# Mutating a nanobody against an SDR family oxidoreductase

The target, an SDR family oxidoreductase from Pseudomonadota (possibly one domain of the protein): MPGAGIYAATKSALLAIMRTLAVECGPRGIRVNAVSPGVILTPMAASALPKDTVNALASRSLLQRNGVPDDISGTVAWLLSDDASYVTGQEIMVDGCFNIGGMRQ

The starting binder, a nanobody of 122 residues: QVQLQESGGGLVQAGGSLRLSCAVSGSISSDSIMGWYRQAPGKQREFVASIDSSGGTSYRDSVKGRFTISRDNAKNTVYLQMNSLKPEDTAVYYCNAALVIGFLIFSGEKYWGQGTQVTVSS

A model of the two together, with the target as the first chain:
Amino acid sequence: MPGAGIYAATKSALLAIMRTLAVECGPRGIRVNAVSPGVILTPMAASALPKDTVNALASRSLLQRNGVPDDISGTVAWLLSDDASYVTGQEIMVDGCFNIGGMRQ
Amino acid sequence: QVQLQESGGGLVQAGGSLRLSCAVSGSISSDSIMGWYRQAPGKQREFVASIDSSGGTSYRDSVKGRFTISRDNAKNTVYLQMNSLKPEDTAVYYCNAALVIGFLIFSGEKYWGQGTQVTVSS
């Protein structure tokens, strides 16, 4: 698809910046992570789309459902908590493995 | 520099209610994620509730239906309404903010408040 190379290069640069910030902030006790959501539908967005579209998106994830905002907020709450105290410099994909599932289609 | 100040704690009988407030000062993005955590003596700090910039909420199972998190962006304040309180809710309650810049999340001690004590007597 047009622009895929520019998108991939831009994402790689942002993740490199994230890792550099994690290196600089780590000695100060600050963890730096990235959360990358997949398809996330609010109830309003899901109701506004054709059912076939909603179902097609859901089938592209390995979990066979679309994400909801709570799927993202739970992961963020974990990253902010002491339970994630050794997690820094990481991209956390919260996408039901949509990218891999979508490539199978 | 971000500072967080909790208030509204106190002593209350079981079944009672309290409303906690967390005033946020300093530079913080409108995309910030705010949360409440609590720590009972001898235990690790545990998640209670969070609210994102779009109003999406998440709750610990043991408080669902009893606690409600909300935010007032005009006042830069986050609230935790706690109803039907139980002795096991006794803890120091901490507010936190995640600094968000794009998709990056910064976490650490400087994004936590000092805490407010909640004590629920039986």

The site was a largely hydrophobic surface made of a target strand, Ile30 to Ser36, and two helices, one bearing Met18 and Leu21, the other Ser73, Val76, Ala77 and Leu80. The nanobody's CDR3 loop lay along the strand, with binder residues Phe103, Ile105 and Ser107 making backbone hydrogen bonds to target Val35, Asn33 and Arg31. Side chains alternate in direction along such a strand, so binder Leu104 and Phe106 faced the Met18 side while Ile105 faced Val76. Binder Ile33, Tyr37, Phe47, Ser58 and Ala98 met the second helix.

All structures and binding outcomes described here were computed, and none was measured. Residues are numbered sequentially along each chain, not by an antibody numbering scheme. Mutations are always in the nanobody, and each step was compared with the parent sequence, meaning the best design up to that point.

Step 1. Leu104→Tyr, in CDR3, lowered the predicted affinity. The leucine had rested against target Met18 and Ala34, between helix and strand. With tyrosine, the nanobody could not be placed reliably on the target, so there were no new contacts to inspect. A rigid ring tipped with a hydroxyl may have been too large or too polar for this space. The parent sequence was kept.

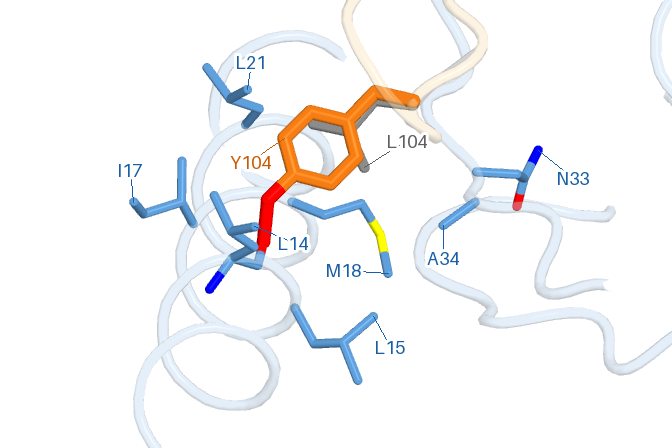
Leu104→Tyr near target Leu14, Met18, Leu21 and Ala34, with the old side chain in gray, the new one in orange and target residues in blue. In every panel, a dashed line is a polar contact in that particular model; the text follows the consensus of the predictions, so the two can differ.

Step 2. With Leu104→Ile, predicted affinity was essentially unchanged. Isoleucine kept the contact with target Met18 but gave up the one with Ala34. It has the same volume as leucine and is similarly nonpolar, but branches closer to the backbone. The position seemed to accept either shape of aliphatic side chain. With nothing gained, leucine stayed.

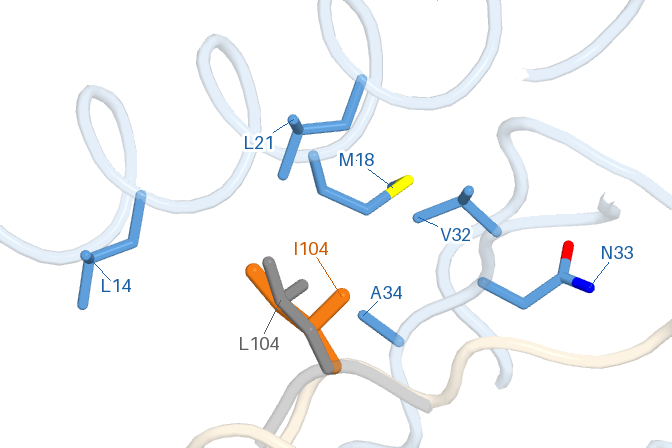
Leu104→Ile with target Leu14, Met18, Leu21 and Ala34.

Step 3. Ile33→Arg, in CDR1, gave a lower predicted affinity. The isoleucine had made a hydrophobic contact with target Val76, and the arginine variant had no dependable binding geometry. Burying a charged group costs it the surrounding water, and a valine offers nothing polar in return, which is one plausible explanation. The mutation was dropped.

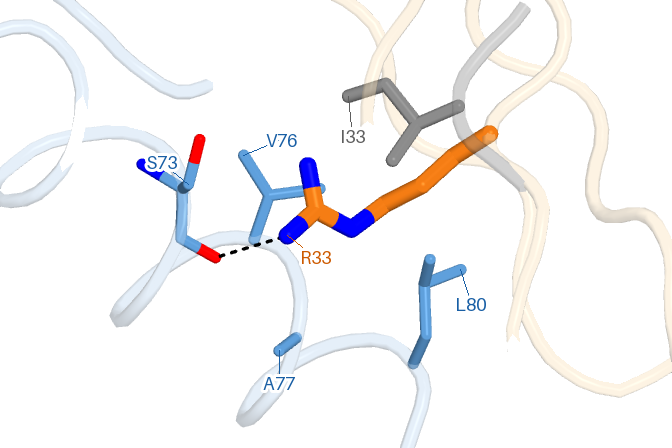
Ile33→Arg beside target Ser73, Val76, Ala77 and Leu80.

Step 4. After Ser50→Asp, in CDR2, predicted affinity was lower. The serine had only grazed target Ser73 and Ala77, yet replacing it left the placement of the whole nanobody uncertain. A residue that makes little contact can still occupy a spot with little room, and a carboxylate may have been hard to accommodate so near the helix. Serine was retained.

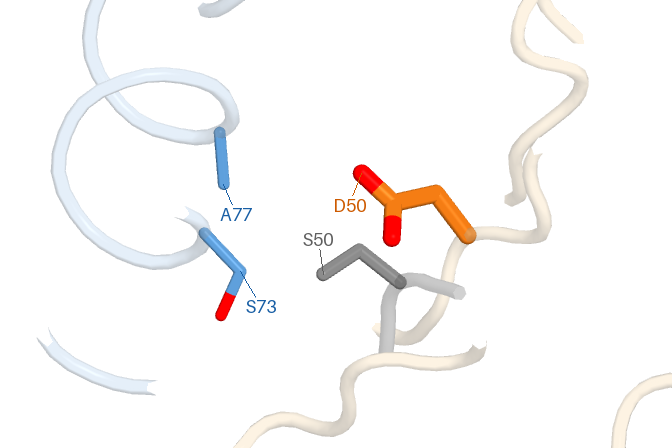
Ser50→Asp next to target Ser73 and Ala77.

Step 5. Ser107→Thr, in CDR3, led to a higher predicted affinity. Threonine preserved the serine's hydrogen bonding to target Arg31, including the backbone pairing, and added a contact with Leu80. Elsewhere, binder Arg45 formed a salt bridge with target Asp82. Threonine keeps a hydroxyl, adds a methyl group and tends to favor an extended backbone, all of which may have suited a residue paired with a strand. This variant became the parent sequence.

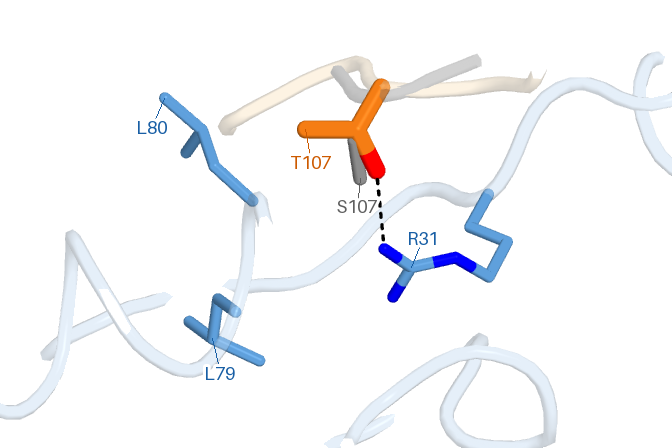
Ser107→Thr with target Arg31, Leu79 and Leu80.

Step 6. Asn96→Arg, at the base of CDR3, raised the predicted affinity. Asparagine had scarcely reached target Leu80, whereas arginine lay against that residue and hydrogen bonded to its backbone. Arginine can do both because it has a long hydrocarbon stem and a tip rich in hydrogen bond donors. The new positive charge sat close to target Arg31, but the added contacts apparently outweighed any repulsion. Arg96 was carried forward with Thr107.

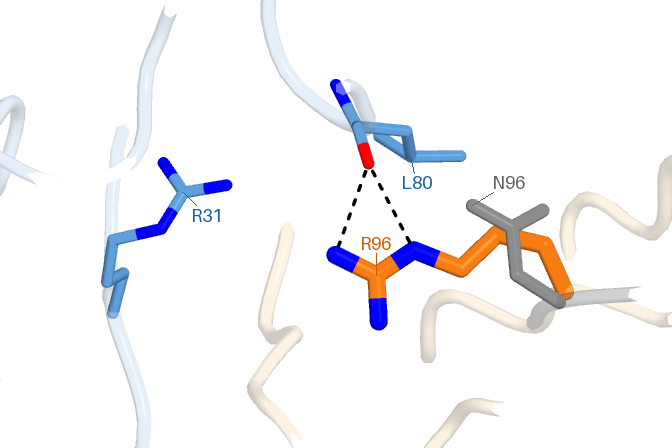
Asn96→Arg with target Arg31 and Leu80.

Step 7. For Lys110→Arg, in CDR3, the predicted affinity came out lower. The lysine had touched target Ile30 while sitting near the like charge of Arg28. Arginine remained near Arg28 but no longer touched Ile30. The mutation thus seemed to keep the unfavorable part of the arrangement and lose the nonpolar contact that had offset it. Lysine stayed in the parent sequence.

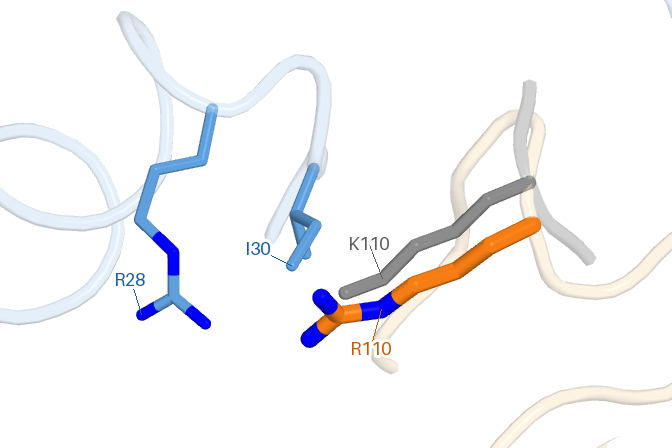
Lys110→Arg near target Arg28 and Ile30.

Step 8. Ser58→Arg + Leu104→Ile, in CDR2 and CDR3, resulted in a lower predicted affinity. In the parent sequence, Ser58 was by now hydrogen bonded to target Ser73. Arginine lay across Ser73 and Gly74 without that bond, and Ile104 again kept Met18 but lost Ala34. Either loss could have mattered. The isoleucine had been neutral in step 2, but in an earlier parent sequence, so the decline could not be assigned to the arginine alone. Neither mutation was adopted.

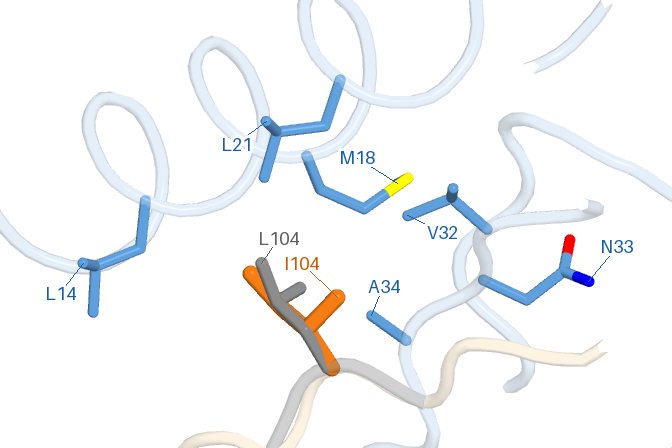
The Leu104→Ile mutation of this pair, with target Leu14, Met18, Leu21 and Ala34.

Step 9. Leu104→Ile + Phe106→Met, both in CDR3, produced a higher predicted affinity. Ile104 now touched target Leu14 and Met18, where leucine had touched Met18 and Ala34. Met106 held the phenylalanine's contacts with Ile30 and Val32 but not the one with Leu21. The neighbors changed too: binder Phe103 reached target Lys11 and binder Ile105 reached Leu79, while binder Lys110 left Ile30. Replacing a rigid ring with a flexible chain may have let the loop settle more closely into the site. Met106 was never tried alone, so the gain belonged to the pair, and both entered the parent sequence.

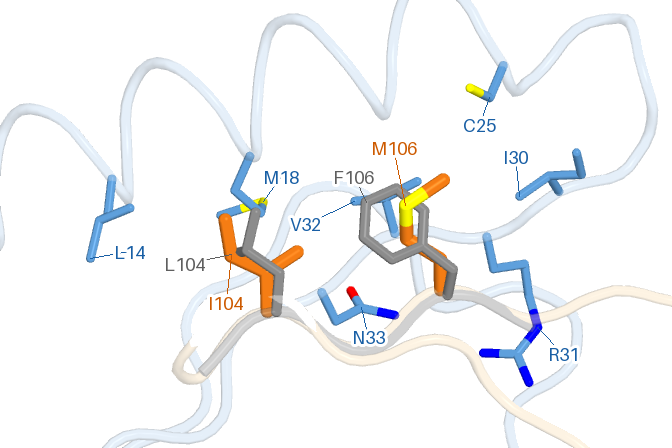
Leu104→Ile + Phe106→Met with target Leu14, Met18, Ile30 and Val32.

Step 10. With Ser58→Thr + Ile105→Trp, predicted affinity was much lower. Thr58 lost the hydrogen bond to target Ser73 and made only glancing contact with it. Trp105 kept the backbone bond to Asn33 and the contacts with Val35 and Val76, but touched Leu80 in place of Leu79. Binder Arg96 stopped lying against Leu80, while binder Thr107, which had drifted from it, regained contact. The large indole may have crowded its neighbors, although its effect could not be separated from that of the threonine. Both were discarded.

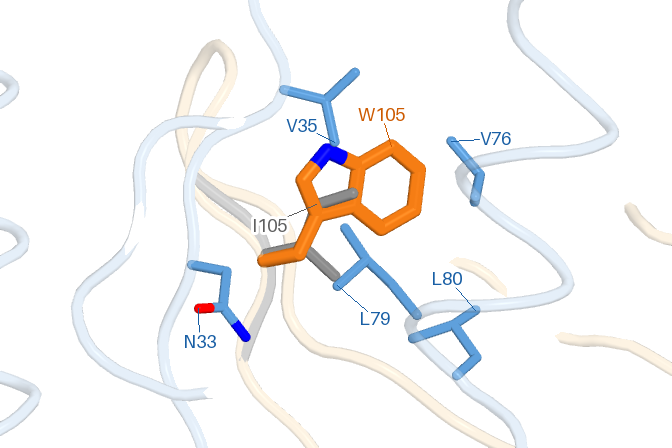
The Ile105→Trp mutation of this pair, with target Asn33, Val35, Val76, Leu79 and Leu80.

Step 11. Ser58→Arg, this time alone, left the predicted affinity about the same. Like serine, the arginine hydrogen bonded to target Ser73. It also lay along Ser73 and Gly74 and engaged Asp70 through a salt bridge and a hydrogen bond to its backbone, while binder Ile33 recovered its contact with Val76. These additions did not explain the flat result. Perhaps the cost of immobilizing and desolvating a long charged side chain cancelled the benefit. The parent sequence kept Ser58.

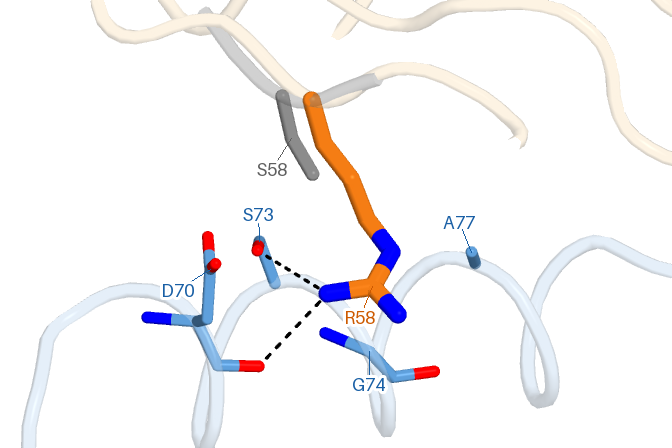
Ser58→Arg with target Asp70, Ser73, Gly74 and Ala77.

Step 12. Met106→Lys made the predicted affinity much lower. Lysine touched the same target residues as methionine, Ile30 and Val32, though binder Ile105 lost its contact with Leu79. The two side chains are both long and flexible, so the likeliest cause was the charged amine placed in nonpolar surroundings. Similar contacts can conceal very different chemistry. Methionine was retained.

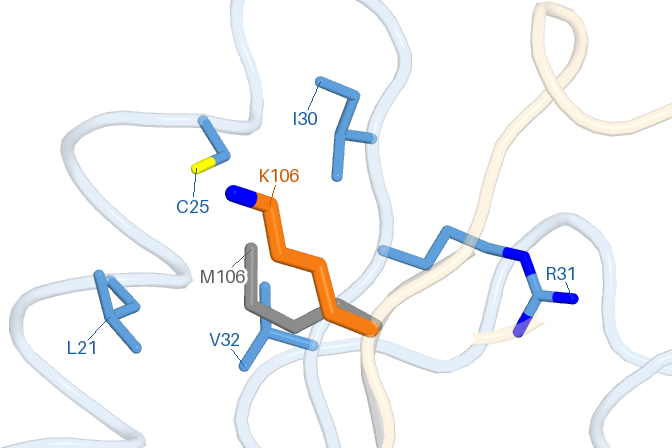
Met106→Lys among target Leu21, Cys25, Ile30 and Val32.

Step 13. Arg96→Leu + Ile105→Pro gave a far lower predicted affinity. No trustworthy complex emerged, so only the old contacts could guide interpretation. Leucine has no side-chain donor to replace the hydrogen bond from Arg96 to the backbone of target Leu80. Proline lacks an amide hydrogen and restricts the backbone, so it could have disrupted the pairing with Asn33, along with the isoleucine's contacts with Val35, Val76 and Leu79. Either mutation or both might have been responsible, and neither was kept.

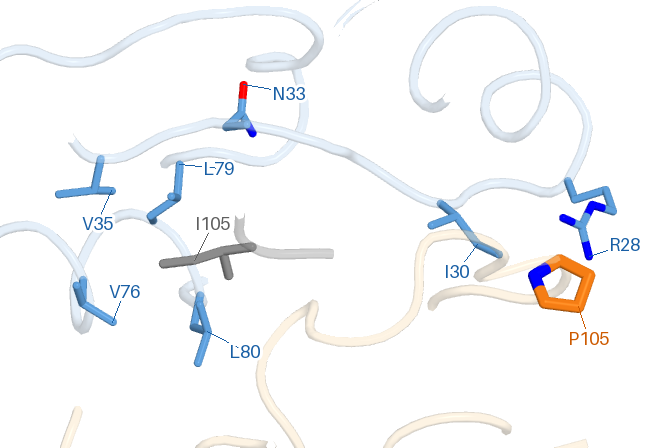
Ile105→Pro, with the variant laid onto the earlier design's pose, near target Asn33, Val35, Val76 and Leu79.

Step 14. After Met106→Tyr, predicted affinity was sharply lower. Methionine had nestled against target Ile30 and Val32, whereas the tyrosine variant found no convincing position on the target. Phenylalanine had been accommodated here in earlier designs, so the ring alone was an unlikely explanation. Together with step 12, this suggested that the pocket disfavored a polar tip, though the extra length of tyrosine or the neighboring Ile104 could also have mattered. The parent sequence stood.

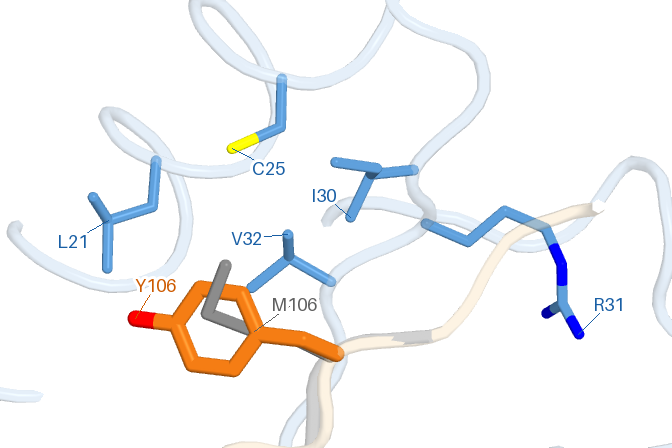
Met106→Tyr among target Leu21, Cys25, Ile30 and Val32.

Step 15. Lys110→Arg, repeated in the current parent sequence, made no appreciable difference to predicted affinity. Lys110 by now had no persistent contact with the target. Arginine added a hydrogen bond to the backbone of target Arg28, while binder Phe103 lost touch with Lys11. Unlike in step 7, there was no Ile30 contact to give up, which may be why the same mutation behaved differently. It was not carried forward.

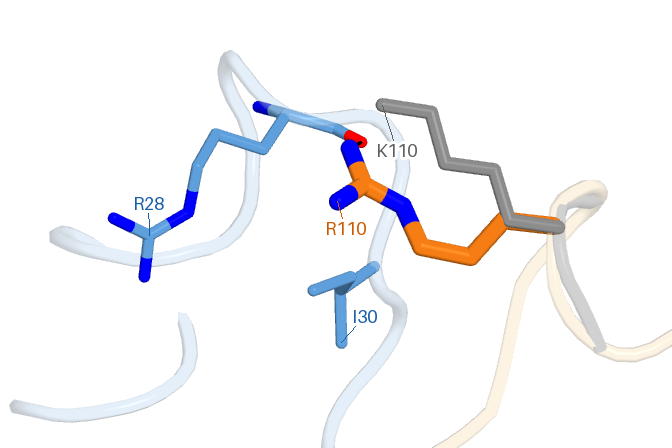
Lys110→Arg shown with target Arg28 and Ile30.

Step 16. With Asp31→Asn, in CDR1, predicted affinity stayed roughly level. Neither residue made lasting contact with the target, so removing the negative charge had no obvious partner to affect. Binder Phe103 again lost its contact with target Lys11, suggesting that this contact was marginal. Aspartate stayed.

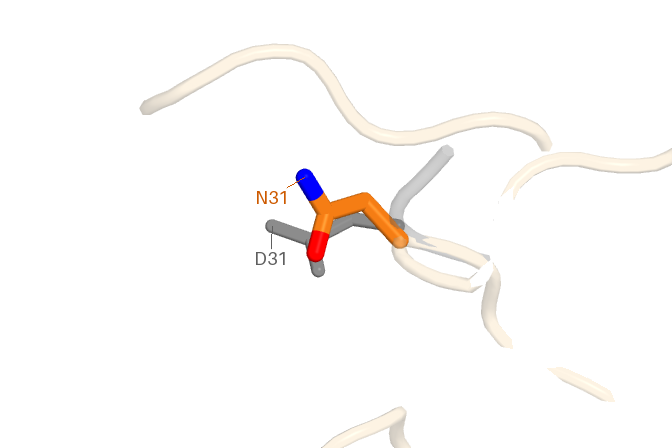
Asp31→Asn, with no target residue close enough to be drawn.

The best design overall was the parent sequence established in step 9, carrying Asn96→Arg + Leu104→Ile + Phe106→Met + Ser107→Thr. Its predicted affinity was much higher than that of the starting nanobody, and its interface was modelled with confidence.

The final sequence: QVQLQESGGGLVQAGGSLRLSCAVSGSISSDSIMGWYRQAPGKQREFVASIDSSGGTSYRDSVKGRFTISRDNAKNTVYLQMNSLKPEDTAVYYCRAALVIGFIIMTGEKYWGQGTQVTVSS

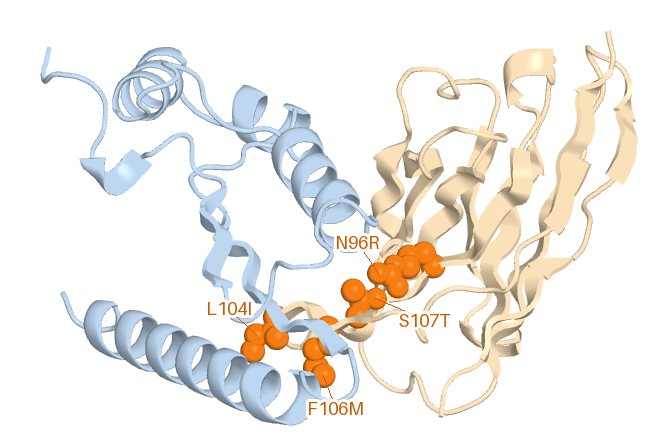
The whole final complex, with the target in pale blue, the binder in pale orange and the side chains that differ from the start as orange spheres.

For this target, the predictions favored a CDR3 that paired with the strand, through the backbones of binder residues 103, 105 and 107, and covered the hydrophobic surface on either side. Phe103 lay among target Lys11, Leu14, Leu15 and Ala34, although it was never varied. Position 104 suited a medium aliphatic residue near Met18, and position 106 a nonpolar one against Ile30 and Val32, with Ile104 and Met106 the best combination tried. Ile105 filled the other side, against Val35, Val76 and Leu79, and threonine was preferred to serine at 107.

Around the second helix, the predictions favored arginine at binder position 96, long enough to lie against target Leu80 and hydrogen bond to its backbone. Binder Tyr37, Phe47 and Ala98 supported this region, and Arg45 paired with target Asp82, but none of these was mutated. Serine at 58 was sufficient for hydrogen bonding to Ser73, and the mutations tried alone at 31, 58 and 110 brought no predicted gain.

The predictions argued against tyrosine at 104, lysine or tyrosine at 106, arginine at 33 and aspartate at 50. Tryptophan and proline at 105 were also suspect, though each was tried only alongside another mutation. Overall, they favored an intact strand pairing, well-fitting nonpolar side chains on the hydrophobic surface, and charged groups only where a polar partner was within reach.